A tryptophan lies on a strand of the target, a HAD family hydrolase from a Polyangiaceae bacterium. That strand, with the helices and loops around it, forms the site for a 125-residue nanobody (VHH). Nothing here has been assayed: all structures and all effects on binding are model predictions.

Target sequence: MAKLLLVLDLDETLVHAREDALLGAPDWSIARYHVYKRPHVDWFLETVLARYEVAIWTAAGRTYAEAVVDRLLGAAASKLAFLWCAERCTQRFDHETRNRDTVKKLLKVRRRGYDLARVVAVDDTASKYQLSYGNLVVVPPFEGDRLDQELSRLARYLAYLDGFRDVRPVEKRGWRSRAAGDDF

Starting binder: QVQLQESGGGLVQPGGSLRLSCAASGFTSSISSMGWFRQAPGKEREFVAASTRSGILTNYADSVKGRFTISTDNAKNTVYLQMNSLNSGDTAVYYCAAVDGGVSGWSKRRLYDYWGQGTQVTVSS

Predicted starting complex, target first:
Amino acid sequence: MAKLLLVLDLDETLVHAREDALLGAPDWSIARYHVYKRPHVDWFLETVLARYEVAIWTAAGRTYAEAVVDRLLGAAASKLAFLWCAERCTQRFDHETRNRDTVKKLLKVRRRGYDLARVVAVDDTASKYQLSYGNLVVVPPFEGDRLDQELSRLARYLAYLDGFRDVRPVEKRGWRSRAAGDDF
Amino acid sequence: QVQLQESGGGLVQPGGSLRLSCAASGFTSSISSMGWFRQAPGKEREFVAASTRSGILTNYADSVKGRFTISTDNAKNTVYLQMNSLNSGDTAVYYCAAVDGGVSGWSKRRLYDYWGQGTQVTVSS
Repeated sequence: MAKLLLVLDLDETLVHAREDALLGAPDWSIARYHVYKRPHVDWFLETVLARYEVAIWTAAGRTYAEAVVDRLLGAAASKLAFLWCAERCTQRFDHETRNRDTVKKLLKVRRRGYDLARVVAVDDTASKYQLSYGNLVVVPPFEGDRLDQELSRLARYLAYLDGFRDVRPVEKRGWRSRAAGDDF
Repeated sequence: QVQLQESGGGLVQPGGSLRLSCAASGFTSSISSMGWFRQAPGKEREFVAASTRSGILTNYADSVKGRFTISTDNAKNTVYLQMNSLNSGDTAVYYCAAVDGGVSGWSKRRLYDYWGQGTQVTVSS
């Protein structure tokens, strides 16, 4: 089987950034933003980089994304398969909501030579992968809860998904309940 | 259309230093990263170093870590490679390269969209 490619969102998935500081001190300040690391993010990134191909795809601007990735990964940022930002996203008009959706089209990942049967996207916002729900694991948005355990659960669930030749037909709704158990 | 022009190559003694420059011209607004590869006679072109245009993220081949430093000047659309403590293994043609639209496998030659003509670096004893 091809090595799994893990495509991670940044904001509300690995970190939370805001202009107004929370009660606790931020992990960093980047320009006008106070940035808070999701609990276990350093361990999570080390763990997944050791096992999978890892990429980051964010709807954020490139300068901010590069600064966050530098702080999160430092030298390990060179191990990323890619860092894609807002300029790689596609805007789609949703006629039902009459809003523009930001979409991450996995066709762009396939064109870089990846087998989509072995691609897992992780994002807090499902509509970003509205063309590729079969590849998507939706995480609860991180907004500063220091007791958040979602990255620990996610790491176990990704190890489960890694056993499938094709991750797309695997039912992923309810994954958090499965990951809370002791069998993966 | 992006054009890359290297400069700064030459002949240097072992232990010496050189600074390579690469200026990008044309429609450069989509370039996200620039880097350096090198090719010694009879060898395949190999990765040396890369940087995002902001200079925030950098990547180095293991063989040059601690000796070479990549830097950028966005105002001039230029990337630099400071090469210190040169040895005979560094003799090669050095090529500037650029990535359109993202950081993508910086060490992988086939992912670079634009290439310069190359500049010769020779380290002779």

Numbering is sequential along each chain, with no antibody scheme. At the start, the binder's CDR1 rests Ser32 on target Arg62. In CDR2, Thr52 and Ser54 hydrogen-bond to target Glu66, Ile56 and Leu57 lie against the same helix, and Asn59 touches target Ser78. CDR3 makes backbone hydrogen bonds to target Ala81, Leu83 and Arg88. Each mutant is built on the reference, meaning the best design so far, and compared with it.

As long as N59K+D100E is included, the binder is predicted to underperform the reference by a wide margin. In the reference, CDR2 Asn59 lies against target Ser78, and the backbone of CDR3 Asp100 hydrogen-bonds to target Arg88. The mutant cannot be placed reliably on the target, so its contacts are unknown and neither edit can be singled out.

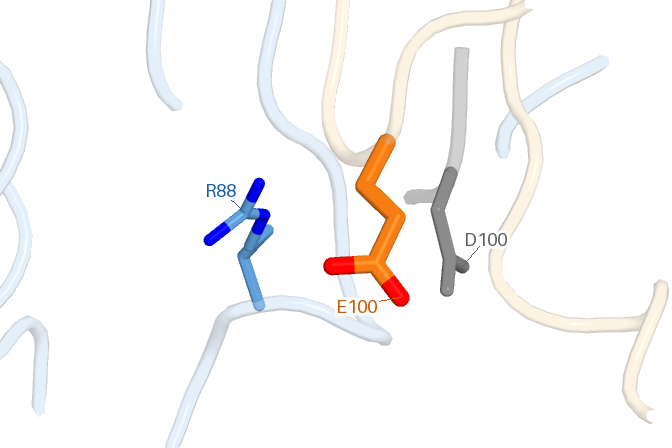
D100E near target Arg88, with the old side chain in gray, the new one in orange and target residues in blue. Here and below, any dashes link polar atoms that lie close in one sampled model; the discussion ignores those that don't recur across predictions.

For predicted binding to the target, I56N+G101D is strongly detrimental. Binder Ile56 covers target Glu66, Ala67 and Asp70, while Gly101 bonds to target Arg88 through its backbone. No dependable pose emerges for the mutant. Asparagine may be a poor substitute for a nonpolar side chain lying on a helix, though the pair does not isolate that effect.

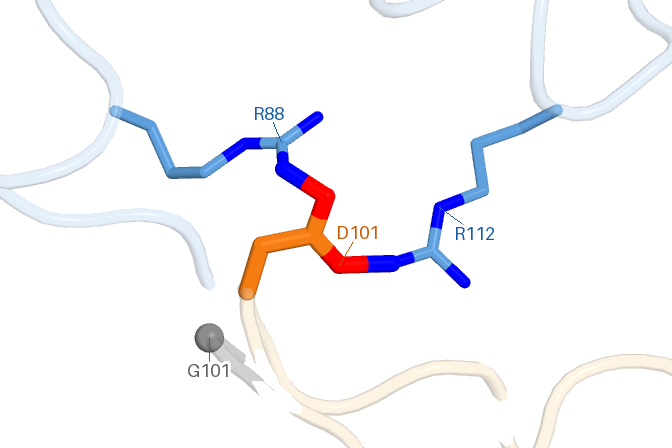
G101D with target Arg88 and Arg112.

If D100E+S107R goes ahead, the reference is expected to remain the better binder. Both edits are in CDR3, where Asp100 has its backbone bond to target Arg88 and Ser107 has no lasting contact. The mutant's placement is uncertain, so contacts cannot explain the drop on this background.

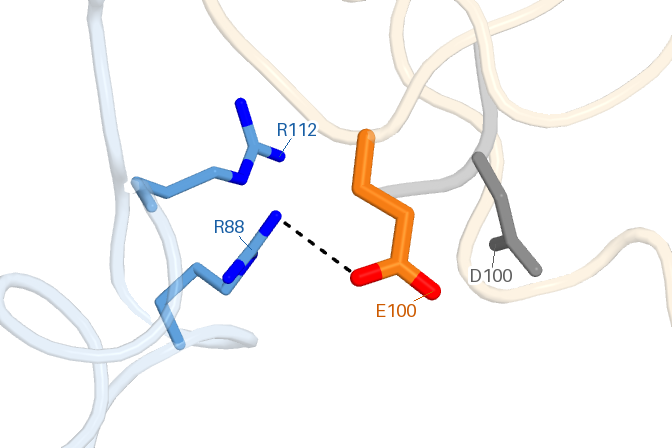
D100E with target Arg88 and Arg112.

Within the binder, the G101D+S104I change increases predicted affinity, and this mutant becomes the reference. Asp101 keeps glycine's backbone bond to target Arg88 and adds one to Trp84. It also packs against Arg88 and forms salt bridges with both Arg88 and Arg112, as suits a carboxylate in a basic patch. Ser104 only grazed target Ala81 and Phe82, whereas Ile104 sets a nonpolar surface against Leu83.

Elsewhere, binder Ser32 leaves target Arg62, Ile56 leaves Asp70, and Asp100 loses its bond to Arg88. Either edit could supply the gain. Since Asp101 is accommodated here, I56N becomes the likelier cause of the earlier I56N+G101D result.

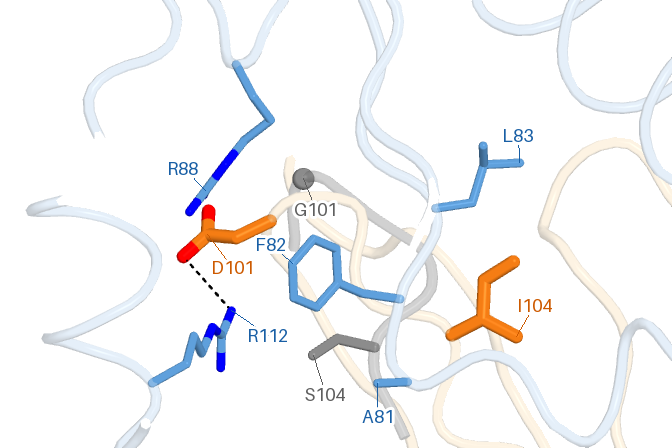
G101D+S104I with target Ala81, Phe82, Leu83, Arg88 and Arg112.

With S30D+I56S included, the binder is predicted to fall far short of the reference. Ser30 in CDR1 has no stable contact, while Ile56 now lies on target Thr63 and Glu66. The mutant yields no trustworthy pose. As with asparagine, a polar replacement for Ile56 accompanies a large drop, which suggests that its nonpolar bulk matters, although S30D may contribute.

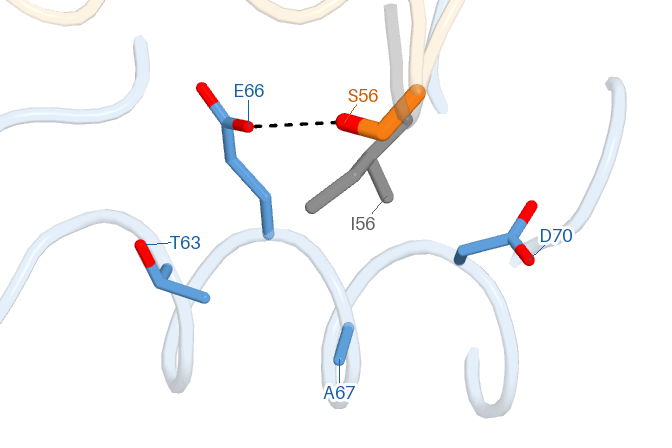
I56S with target Thr63, Glu66, Ala67 and Asp70.

For modelled binding, D113Q is about neutral, and it is not kept. Asp113 in CDR3 forms a salt bridge with target Arg112, and uncharged Gln113 finds no steady partner. Binder Leu57 gains packing on target Val69 and Ile104 on Phe82, while Asp101 stops packing on Arg88 and Trp106 leaves Ser78. The salt bridge appears dispensable, or these small adjustments offset its loss.

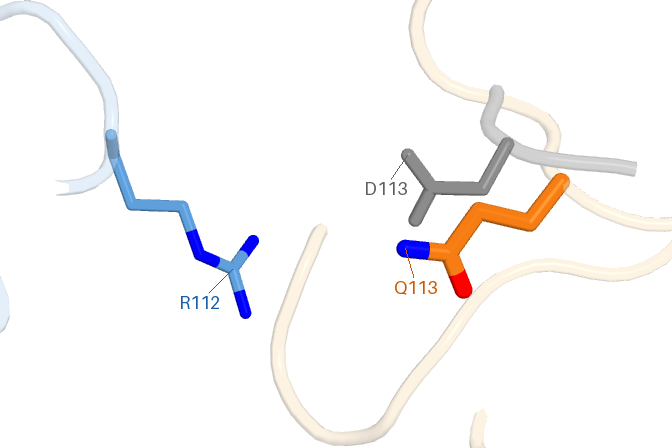
D113Q beside target Arg112.

If D100E goes ahead by itself, the reference is predicted to be far outperformed, and the mutant takes its place. Asp100 only brushes target Arg112, and Glu100 makes no persistent contact, so the side chain's own contacts do not explain the gain. Around it, binder Ile104 moves from target Leu83 to Ser78 and Leu80, Leu57 picks up Val69, and Trp106 leaves Ser78. The longer acid may help CDR3 settle differently. Its earlier pairings fared poorly, but both carried another edit and lacked Asp101 and Ile104.

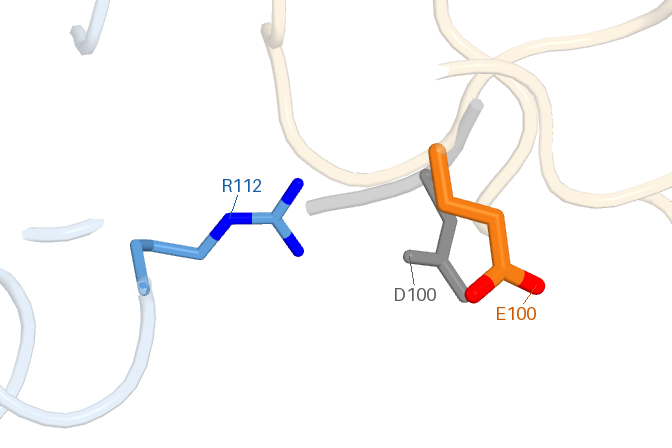
D100E beside target Arg112.

Within this binder, the S107R change raises computed affinity and is carried forward. Ser107 has no regular contact, and Arg107 just reaches target Ser78. Binder Asn59 gains a hydrogen bond to the backbone of target Ala75, and Trp106 returns to Ser78, so the benefit may be indirect. D100E and S107R are now both in the reference, although together they set back the starting design. Their value seems to depend on G101D+S104I being present.

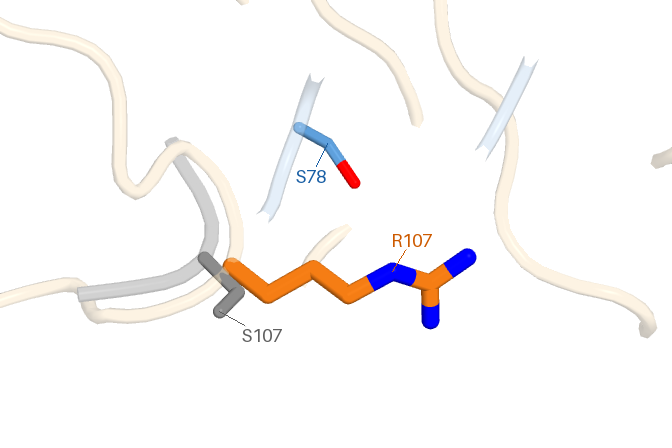
S107R beside target Ser78.

As long as L57K+N59I is present, the binder is expected to trail the reference badly. Binder Leu57 packs on target Glu66, Val69 and Asp70. Asn59 sits against target Ser78 and hydrogen-bonds to it and to the Ala75 backbone. The mutant has no well-defined pose. Isoleucine cannot make those side-chain bonds, and lysine may cover Val69 poorly despite the neighboring acids, so either edit could be responsible.

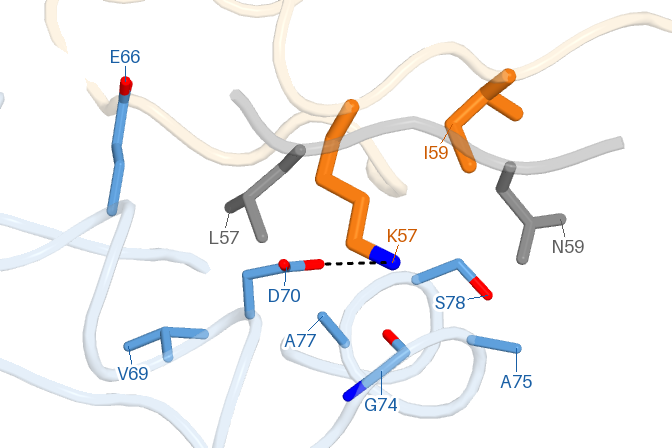
L57K+N59I with target Glu66, Val69, Asp70, Ala75, Ala77 and Ser78.

For binding to the target, S30G is predicted to be essentially neutral, and the reference stays. Neither serine nor glycine at this CDR1 position holds a contact. Binder Asp101 gains a salt bridge with target Arg112, without an evident overall benefit. This tolerance fits a position outside the interface.

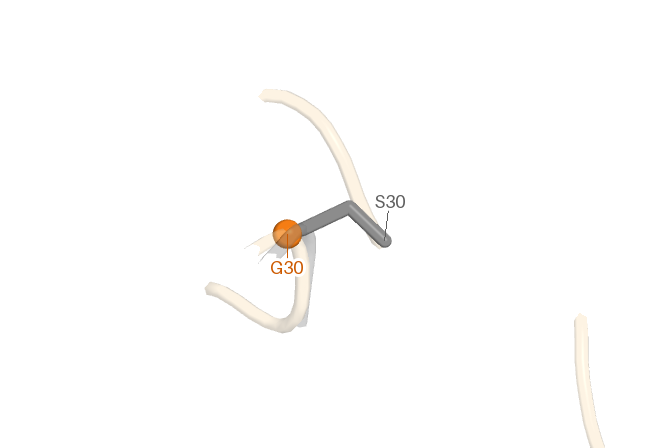
S30G, with no target residue close enough to be drawn.

If V99Q+K108P goes ahead, the reference is expected to be outperformed, so both CDR3 edits are adopted. Position 99 has no steady contact with either side chain, and Pro108 gives up the salt bridge from Lys108 to target Glu53. The pose shifts: binder Ser32 returns to target Arg62, and Glu100 gains a backbone bond to Arg88 and a salt bridge with Arg112. Binder Asn59 loses its hydrogen bonds to target Ala75 and Ser78, and Asp101 its backbone bond to Trp84. Proline restricts the backbone and might favor this arrangement, but its effect cannot be separated from that of Gln99.

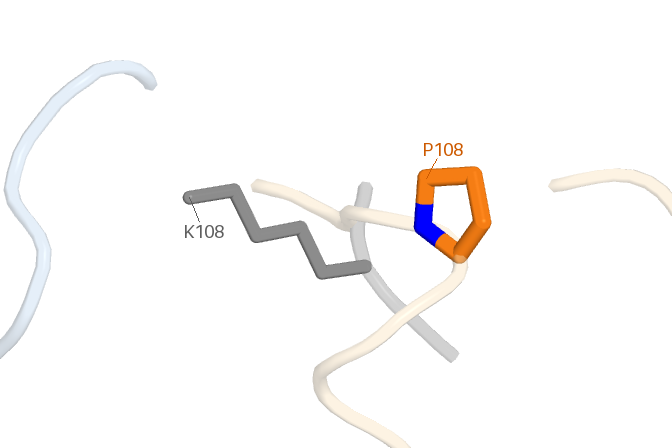
K108P, with the old binder laid onto the new pose and no target residue close enough to be drawn.

Within the binder, the L57F change sharply decreases predicted affinity. Phe57 keeps leucine's contacts with target Glu66, Val69 and Asp70 and extends to Ala77. However, binder Asn59 comes off target Ser78, Asp101 stops packing on Trp84, and Arg107 loses the salt bridge it makes with Glu53 in the reference. The ring may be too bulky, gaining local contact at the expense of the wider fit.

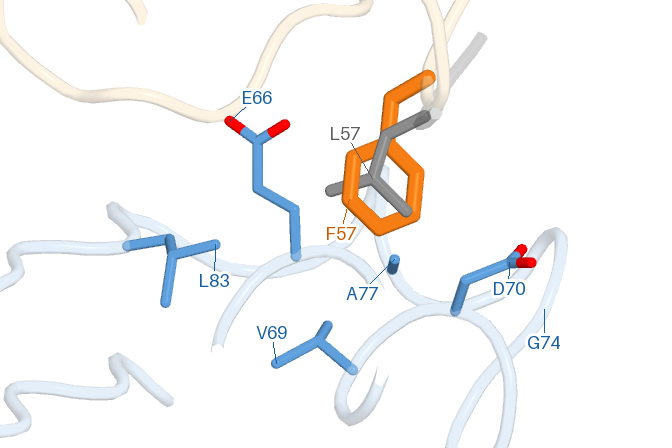
L57F with target Glu66, Val69, Asp70, Gly74, Ala77 and Leu83.

With S54R+D113E included, the binder is predicted to underperform the reference. Ser54 hydrogen-bonds to target Glu66, whereas Arg54 bonds to and packs on Thr63, bringing its positive charge near target Arg62. Glu113 barely reaches target Arg112, losing aspartate's salt bridge. Binder Asp101 gains packing on Arg112, and binder Arg110 is no longer close to that like charge. Because D113Q lost the same bridge at little cost, S54R is the more plausible liability.

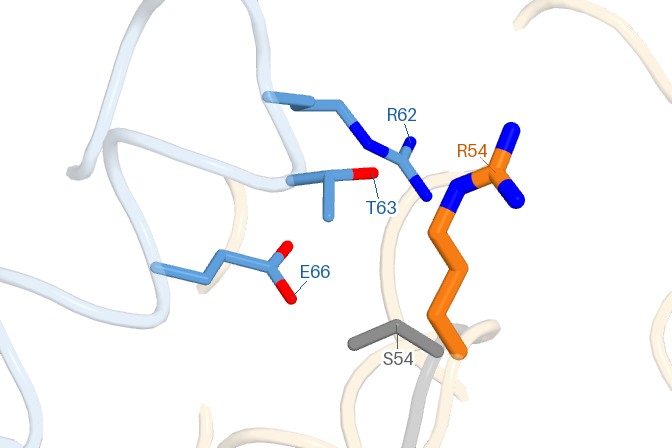
S54R with target Arg62, Thr63 and Glu66.

For computed binding, R110S+D113I is highly detrimental. Arg110 in CDR3 hydrogen-bonds to target Tyr114 and the Ala81 backbone, despite lying near the like charge of target Arg112, with which binder Asp113 pairs. The mutant's position on the target is unresolved. Serine is probably too short to replace arginine's bonds, though a nonpolar residue at 113 could also hurt.

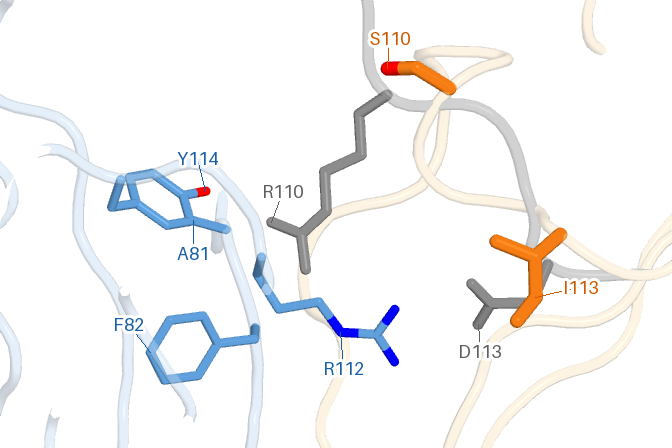
R110S+D113I laid onto the earlier design's pose, with target Ala81, Phe82, Arg112 and Tyr114.

If I104N goes ahead, the reference is predicted to be much the better binder. Ile104 packs on target Ala77 and Ser78, while Asn104 only skims Phe82, Trp84 and Arg112 in a shifted pose. Binder Ser32 leaves target Arg62, and Glu100 loses its links to Arg88 and Arg112. Binder Gly102 gains a backbone bond to Arg88, and Asp101 pairs with Arg62 but also approaches the negative charge of target Glu87. This single edit suggests that nonpolar packing at 104 helps hold CDR3 in place.

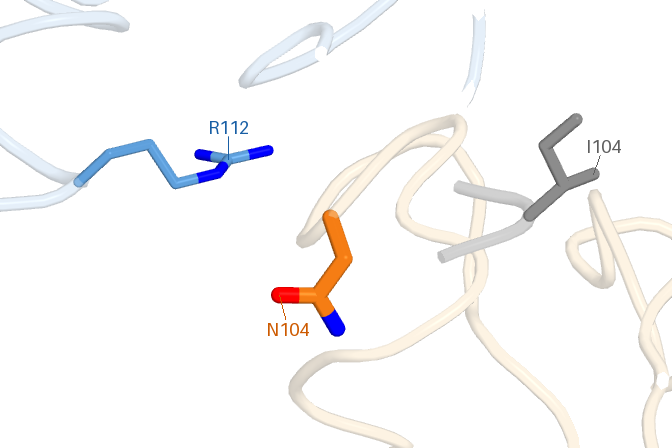
I104N near target Arg112, with the old binder laid onto the new pose.

Within the binder, the G105T+R110V change lowers expected affinity. Thr105 packs on target Ser78, which glycine hardly touches, and binder Asp101 gains packing on target Arg112. Val110, however, has no sustained contact, forfeiting arginine's bonds to target Ala81 and Tyr114. Both mutants lacking Arg110 fare worse, which suggests that these bonds outweigh the nearby repulsion, though each carries a second edit.

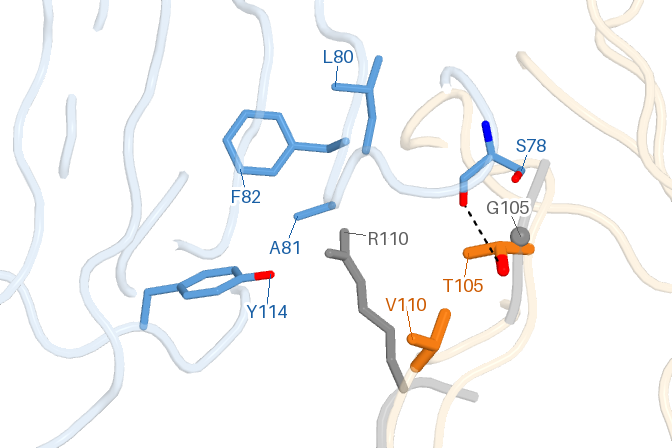
G105T+R110V with target Ser78, Leu80, Ala81, Phe82 and Tyr114.

The best design overall carries V99Q+D100E+G101D+S104I+S107R+K108P, all in CDR3. It is predicted to bind far better than the start, and its interface is modelled with confidence.

Final binder: QVQLQESGGGLVQPGGSLRLSCAASGFTSSISSMGWFRQAPGKEREFVAASTRSGILTNYADSVKGRFTISTDNAKNTVYLQMNSLNSGDTAVYYCAAQEDGVIGWRPRRLYDYWGQGTQVTVSS

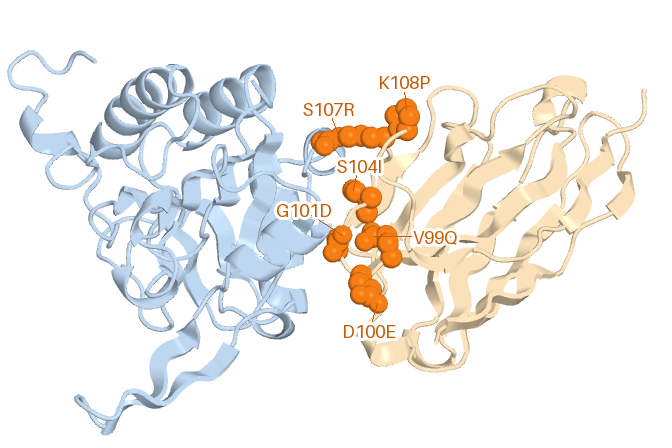
The whole final complex, with the target in pale blue, the binder in pale orange and side chains that differ from the start as orange spheres.

The predictions favor acidic CDR3 residues facing the target's Arg88 and Arg112. Binder Asp101 pairs with both, packs on Phe82 and Trp84, and hydrogen-bonds to Trp84 and the Leu83 backbone. Glu100 reinforces it, while the salt bridge from Asp113 appears optional. The rest of the loop does best with nonpolar Ile104 on target Ala77 and Ser78, Arg107 reaching Glu53 and the Lys79 backbone, and Arg110 reaching Tyr114 and the Ala81 backbone. Glu100 and Arg107 help only on backgrounds containing Asp101 and Ile104, and Gln99 and Pro108 are supported only as a pair.

Around target Glu66, the predictions favor CDR2 as it starts: small hydroxyl side chains at 52 and 54, aliphatic ones at 56 and 57, and asparagine at 59 against Ser78. The clearest things to avoid are phenylalanine at 57 and asparagine at 104. Paired edits also argue, less firmly, against polar residues at 56, arginine at 54 near target Arg62, and replacing Asn59 or Arg110.